# Side-chain requirements of a nanobody against a MoaD/ThiS family protein

The target is a MoaD/ThiS family protein from a Gammaproteobacteria bacterium.

Target sequence: MPRVEVPPRYRVPTGGEASIEVSAKTVRGCIEAVEDKYPGFQKLVFDSKGVQKLFVSFFINGEALARDEIETPLKQDDSLEIVAAIAGG

Starting nanobody sequence: QVQLQESGGGLVQPGGSLRLSCAASGSTSDIFLMGWYRQAPGKQREQVATISEDGNTRYADSVKGRFTISRDNAKNTVYLQMNSLKPEDTAVYYCNALSFEDDDDFSESWGQGTQVTVSS

Co-folded model of the target and the binder:
Amino acid sequence: MPRVEVPPRYRVPTGGEASIEVSAKTVRGCIEAVEDKYPGFQKLVFDSKGVQKLFVSFFINGEALARDEIETPLKQDDSLEIVAAIAGG
Amino acid sequence: QVQLQESGGGLVQPGGSLRLSCAASGSTSDIFLMGWYRQAPGKQREQVATISEDGNTRYADSVKGRFTISRDNAKNTVYLQMNSLKPEDTAVYYCNALSFEDDDDFSESWGQGTQVTVSS
Repeated sequence: MPRVEVPPRYRVPTGGEASIEVSAKTVRGCIEAVEDKYPGFQKLVFDSKGVQKLFVSFFINGEALARDEIETPLKQDDSLEIVAAIAGG
Repeated sequence: QVQLQESGGGLVQPGGSLRLSCAASGSTSDIFLMGWYRQAPGKQREQVATISEDGNTRYADSVKGRFTISRDNAKNTVYLQMNSLKPEDTAVYYCNALSFEDDDDFSESWGQGTQVTVSS
């Protein structure tokens, strides 16, 4: 099962859990699986139109995913890291 | 800015009940998640229950079947009904809200906390 690595700022909905195993086949599917477990989570990642938020990046096994490639397939044991940049001035 | 005010804490005997309230004020239209958290002495703060803007709820395993979170949207108020209270439920209970800042960011707000003590 892929693992979703949650940045510290996004851990309020996950009750402090940093790493969540999910049954999903794509990046989008992983986020939806976390949402099913922790309501409110996907609104940190996607905007109201379902588009990846500007400050959100995905890494698969340490490699950056290009923006809006959320249908990218994941293998068993892949690590999906969510990185949330802090908005600056 | 969202301001949160908890109320309803107190001293109660084991097996008793309490109802906590969390009233939200300020810029409340963009709140997408509210919840209750608690912190006992010497322990880390833990999530107790959450409720999303869509009405979906989640509970910690330790409180399932005993606690119920609910929301009155007209009053921007979230409630925690706590039944069958146990000494291990003794903690300061905090209300939390997550609200959108814009399309890309969010803010979190915390109340000051209300003490719940379950003791004979």

The site on the target combines the loop residues from Arg9 to Gly15, a partly helical stretch from Lys37 to Leu44, and further loop residues between Asp47 and Phe55. Both chains are numbered sequentially, without an antibody numbering scheme. All structures here are computed, and the effects on binding are predicted from them rather than measured.

Each variant is made from, and compared with, the best design so far, called the reference. The starting nanobody is the first reference.

## CDR2 and the flanking loop contacts

The CDR2 variant N56F+T57R is strongly disfavored by the calculation. In the reference, binder Asn56 rests against target Pro39, which binder Thr57 only grazes. Two larger side chains may crowd the proline, but the variant has no reliable modelled placement to confirm this.

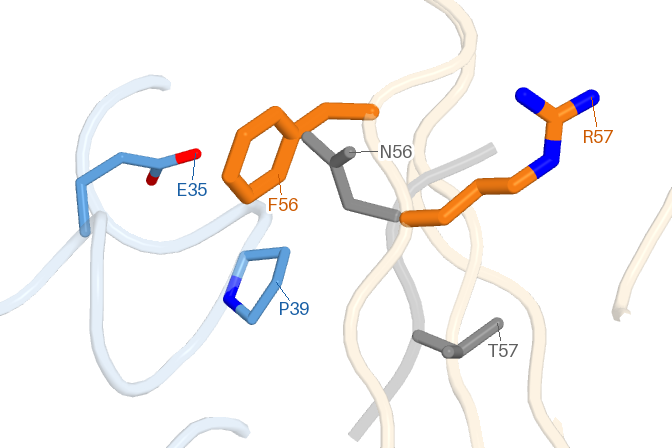
N56F+T57R near target Glu35 and Pro39, with old side chains in gray, new ones in orange and target residues in blue. The close-ups each come from a single predicted structure, whose polar contacts are dashed; only those that persist from model to model count as bonds in the text.

With L33I+D104V, the model finds binding less likely. Binder Leu33 in CDR1 originally meets target Pro13, while Asp104 in CDR3 lies against target Leu54 and Phe55 and hydrogen-bonds to the Leu54 backbone. A valine side chain cannot form that bond, although the new contacts are uncertain and either replacement could be responsible.

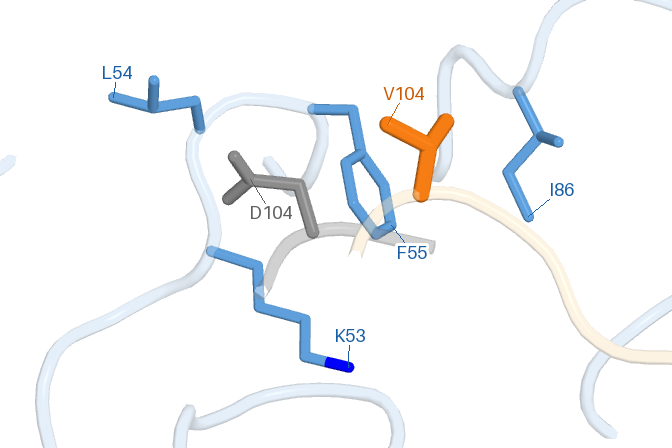
D104V beside target Lys53, Leu54, Phe55 and Ile86.

D54R alone makes the nanobody much less likely to bind, by the model. This CDR2 aspartate sits just within reach of target Lys43. No dependable pose emerges for the variant, but repulsion between the arginine and that lysine is one possibility in this background.

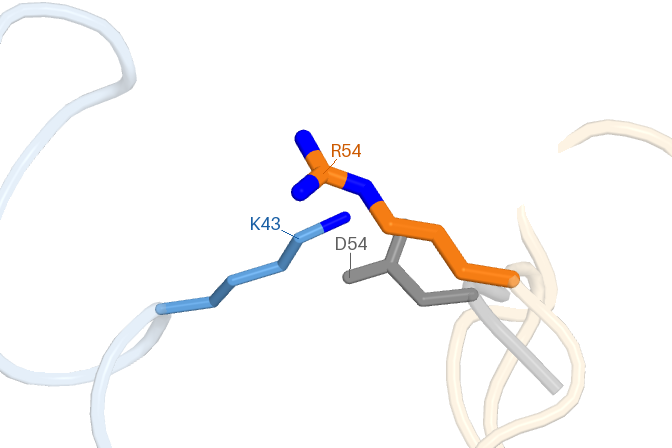
D54R with target Lys43.

The calculation disfavors T57E+R58W. Binder Thr57 contributes little direct contact, whereas Arg58 hydrogen-bonds to the backbone of target Lys37 and lies along Tyr38 and Pro39. A bulky tryptophan may not reproduce that geometry, though the complex is too uncertain to separate its effect from the glutamate's.

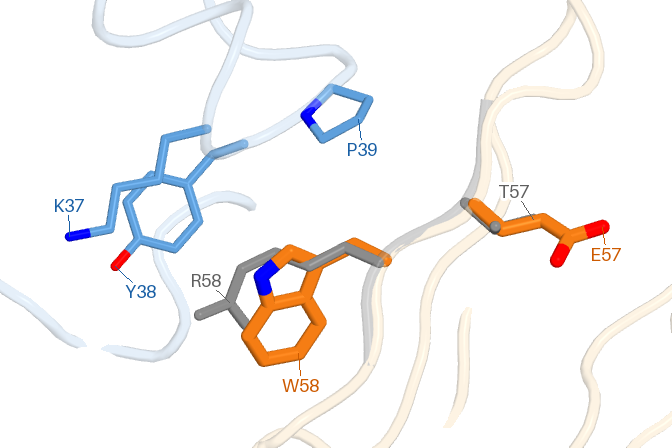
T57E+R58W, overlaid on the reference pose, with target Lys37, Tyr38 and Pro39.

F32E+D104T is far less likely to bind, according to the model. Binder Phe32 in CDR1 covers target Lys43 and Leu44, so glutamate puts a charge where a nonpolar ring sat. Threonine may also disturb the bond to the target Leu54 backbone, but the variant cannot be placed well enough to check either inference.

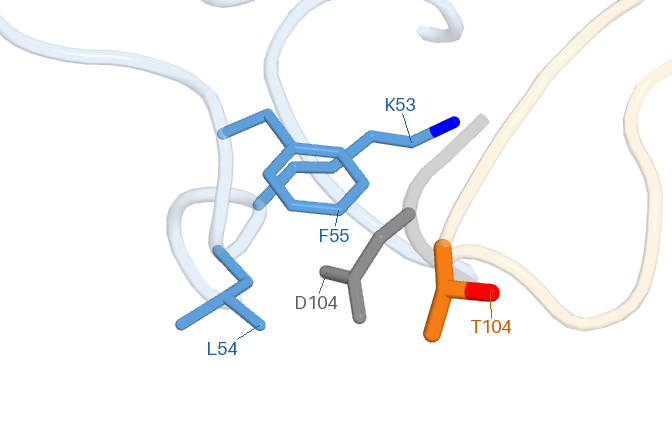
D104T, superimposed on the reference pose, beside target Lys53, Leu54 and Phe55.

The pair S52D+D104Y is heavily disfavored by the calculation. Binder Ser52 in CDR2 only brushes target Pro39, and tyrosine is much larger than the aspartate it replaces beside target Leu54. Crowding there is plausible, although the new arrangement remains unresolved.

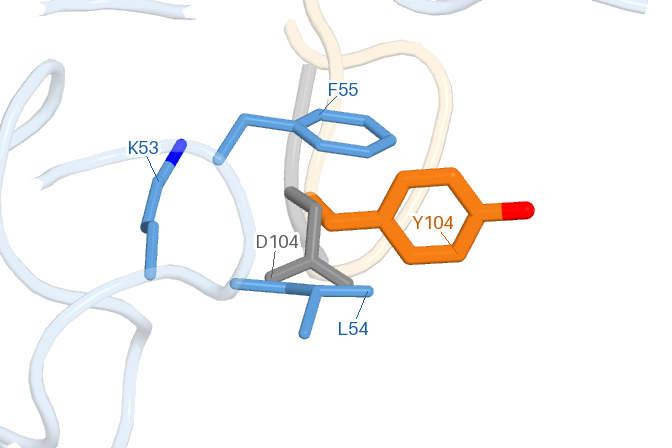
D104Y, laid onto the reference pose, with target Lys53, Leu54 and Phe55.

For R58D+L98F, the model makes binding much less likely and offers no trustworthy pose. Aspartate cannot donate the arginine's hydrogen bond to the target Lys37 backbone. Phenylalanine may also overfill the space that binder Leu98, in CDR3, occupies against target Val12 and Pro13.

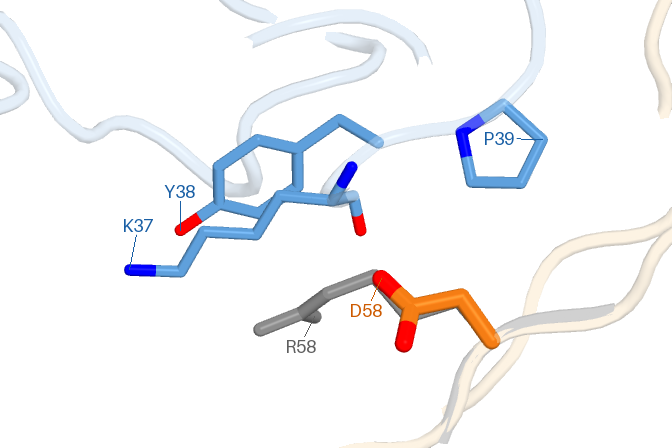
R58D, overlaid on the reference pose, near target Lys37, Tyr38 and Pro39.

## The surface around target Pro39 and Lys43

E53D is favored by the calculation and becomes the reference. Both glutamate and aspartate at this CDR2 position form a salt bridge with target Lys43. The contacts therefore leave the gain unexplained, though a side chain shorter by one methylene may give up less freedom in forming the pair.

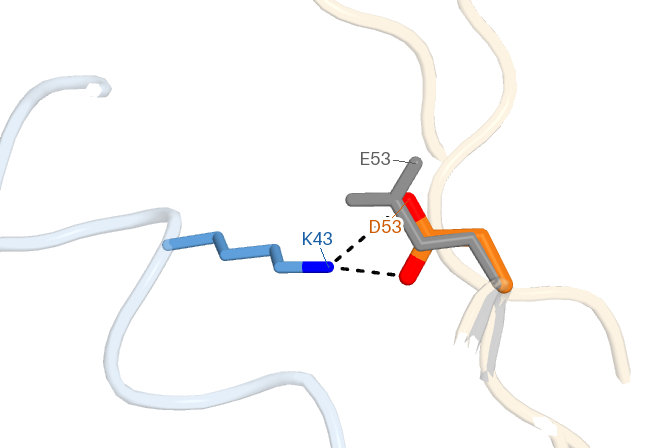
E53D with target Lys43.

By the model, F32Y+F100Y is much less likely to bind. Binder Phe32 and the CDR3 residue Phe100 both lean on target Lys43, and Phe32 also meets target Leu44. Hydroxyl groups can be costly to bury in such packing, but the variant has no settled pose to show this.

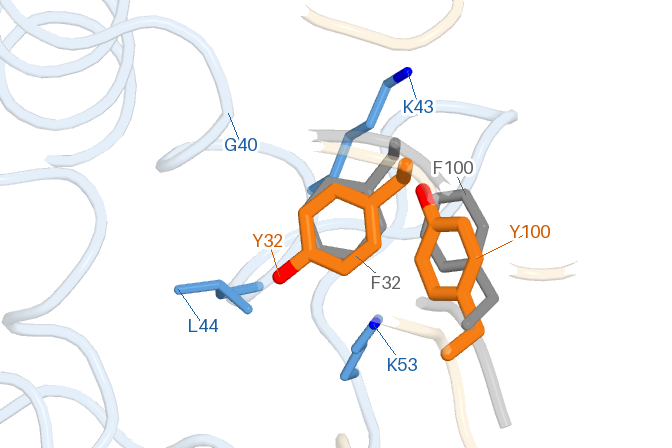
F32Y+F100Y among target Gly40, Lys43, Leu44 and Lys53.

The calculation favors R58H+F100L, and both replacements are carried forward. Binder His58 keeps the bond to the target Lys37 backbone and the contact with Tyr38, while releasing Pro39. Binder Leu100 only skims target Lys43 and Lys53. Elsewhere, binder Phe32 gains contact with target Gly40, and binder Asp54 loses a salt bridge it made with target Lys43 in the preceding reference. The smaller side chains may let the loops settle differently, but neither can be credited alone.

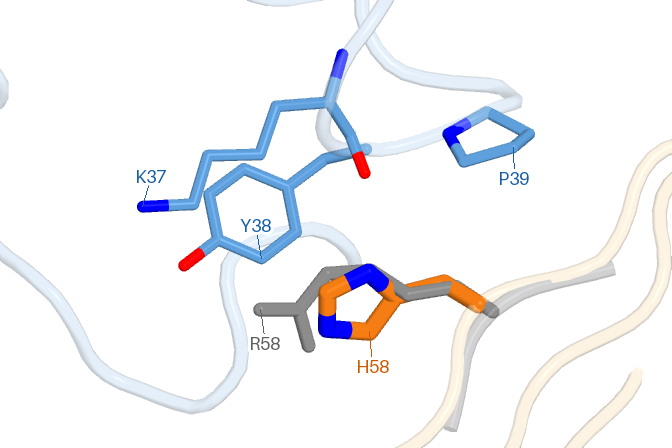
R58H beside target Lys37, Tyr38 and Pro39.

L33N is sharply disfavored by the calculation. The binder exchanges leucine's packing against target Pro13 for a hydrogen bond to the target Pro39 backbone, and binder Leu98 loses target Val12. New contacts from binder Ser52 and Trp110, to target Pro39 and Val12 respectively, do not compensate. This suggests that the original nonpolar cover is worth more than an added polar bond.

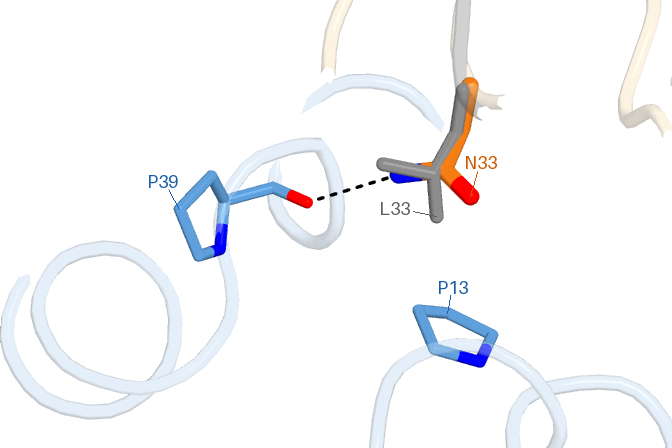
L33N with target Pro13 and Pro39.

Binding is far less likely with F32Y+T57I, by the model. Binder Tyr32 hydrogen-bonds to the target Gly40 backbone and stays against Gly40 and Lys43, but loses Leu44. Binder Ile57 remains marginal to target Pro39, while Leu100 gains contact with target Lys43. Both variants containing Tyr32 fare very poorly, which implicates the hydroxyl without isolating it.

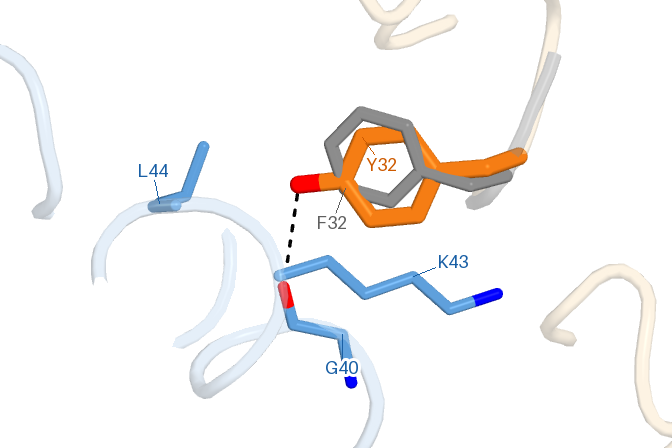
F32Y beside target Gly40, Lys43 and Leu44.

## CDR3 and the rim of the interface

E101I+D104Q is more likely to bind, by the model, and becomes the reference. Binder position 101 has no persistent target contact before or after. Gln104 preserves the packing and backbone bond at target Leu54 while trading Phe55 for Lys53, and binder Asp103 now meets target Ser48 and bonds to its backbone. A flexible amide may suit this exposed backbone better than valine, threonine or tyrosine, though every replacement at position 104 comes with a second change.

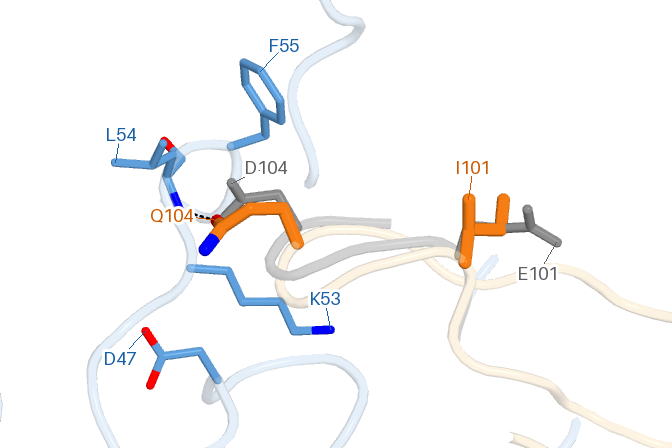
E101I+D104Q with target Asp47, Lys53, Leu54 and Phe55.

The calculation is essentially indifferent to S52D+E108N, so the reference stands. Binder Asp52 sits more firmly against target Pro39 but approaches the like charge of target Glu35, and these effects may cancel. Position 108 in CDR3 only grazes target Val12 with either side chain.

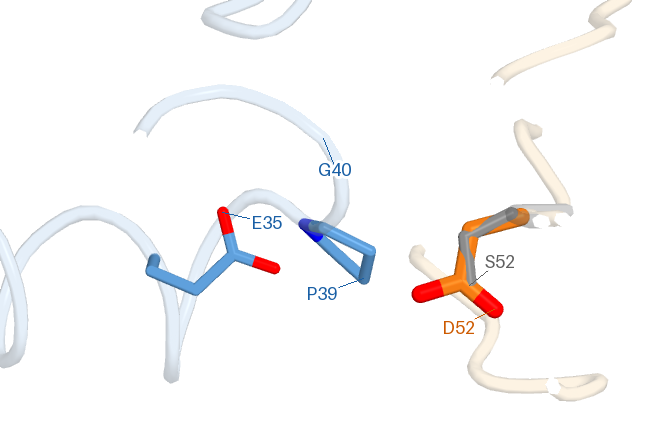
S52D near target Glu35, Pro39 and Gly40.

S52D+D54R is about as likely to bind as the reference, by the model, and is not retained. Binder Asp52 again lies against target Pro39 and near Glu35, while position 54 has no lasting contact as either residue. The earlier cost of D54R thus appears to depend on context, perhaps because this position no longer reaches target Lys43.

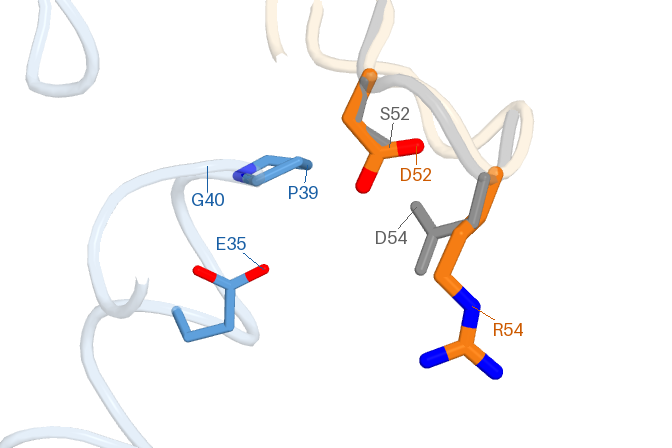
S52D+D54R with target Glu35, Pro39 and Gly40.

D30S is neither favored nor disfavored by the calculation, and the reference is unchanged. Neither aspartate nor serine at this CDR1 position engages the target steadily, consistent with a dispensable charge.

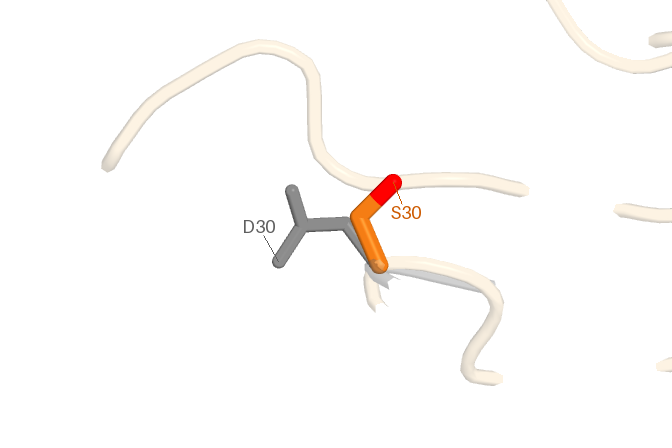
D30S, with no target residue near enough to be drawn.

N56I+F106Y is disfavored by the calculation. Binder Ile56 keeps the contact with target Pro39. In CDR3, Phe106 bonds through its own backbone to target Arg9 and nestles against Arg9, Tyr10 and Leu44. Tyr106 retains the latter two contacts and bonds to the Arg9 backbone, but the packing against that arginine disappears, as does its salt bridge with binder Asp105. These losses suggest a cause, although Ile56 may contribute.

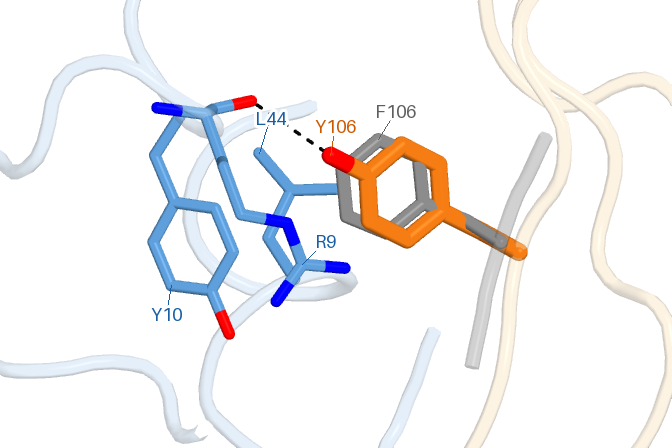
F106Y beside target Arg9, Tyr10 and Leu44.

## The assembled interface

The best design carries E53D+R58H+F100L+E101I+D104Q. The calculation strongly favors it over the starting nanobody, and its interface is predicted with confidence.

Final sequence: QVQLQESGGGLVQPGGSLRLSCAASGSTSDIFLMGWYRQAPGKQREQVATISDDGNTHYADSVKGRFTISRDNAKNTVYLQMNSLKPEDTAVYYCNALSLIDDQDFSESWGQGTQVTVSS

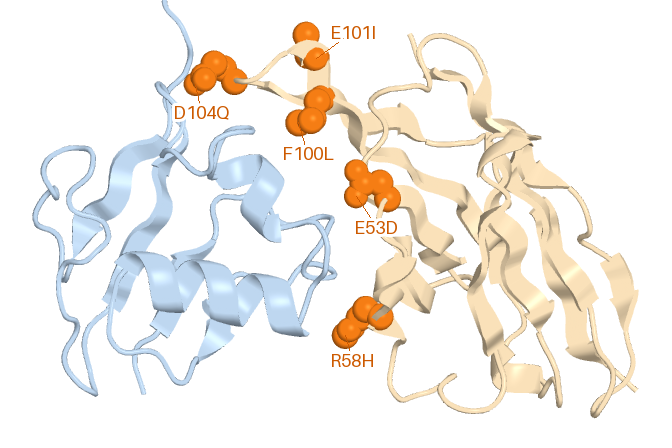
The final complex, with the target in pale blue, the binder in pale orange and side chains that differ from the start as orange spheres.

The predictions favor a binder that keeps nonpolar side chains over the target's nonpolar patches. Binder Phe32 covers target Gly40, Lys43 and Leu44, and Phe106 covers target Arg9, Tyr10 and Leu44. Binder Leu33 and Leu98 share the patch formed by target Val12 and Pro13.

Around these, the preferred design pairs acids with the target's bases: binder Asp53 with Lys43, and binder Asp105 with Arg9. It also offers polar side chains to the target backbone, with binder His58 bonding to Lys37, Gln104 to Leu54 and Asp103 to Ser48, although Asp103 lies near the like charge of target Asp47. The framework residues Tyr37 and Gln47, never varied, bond to the backbone around target Val12.

The predictions argue against asparagine at binder position 33 and, on the weaker evidence of paired replacements, against tyrosine in place of the interface phenylalanines or tryptophan or aspartate at position 58. A positive charge within reach of target Lys43 also appears unfavorable, whereas the replacements tried at rim positions 30, 52 and 108 of the best design make little predicted difference.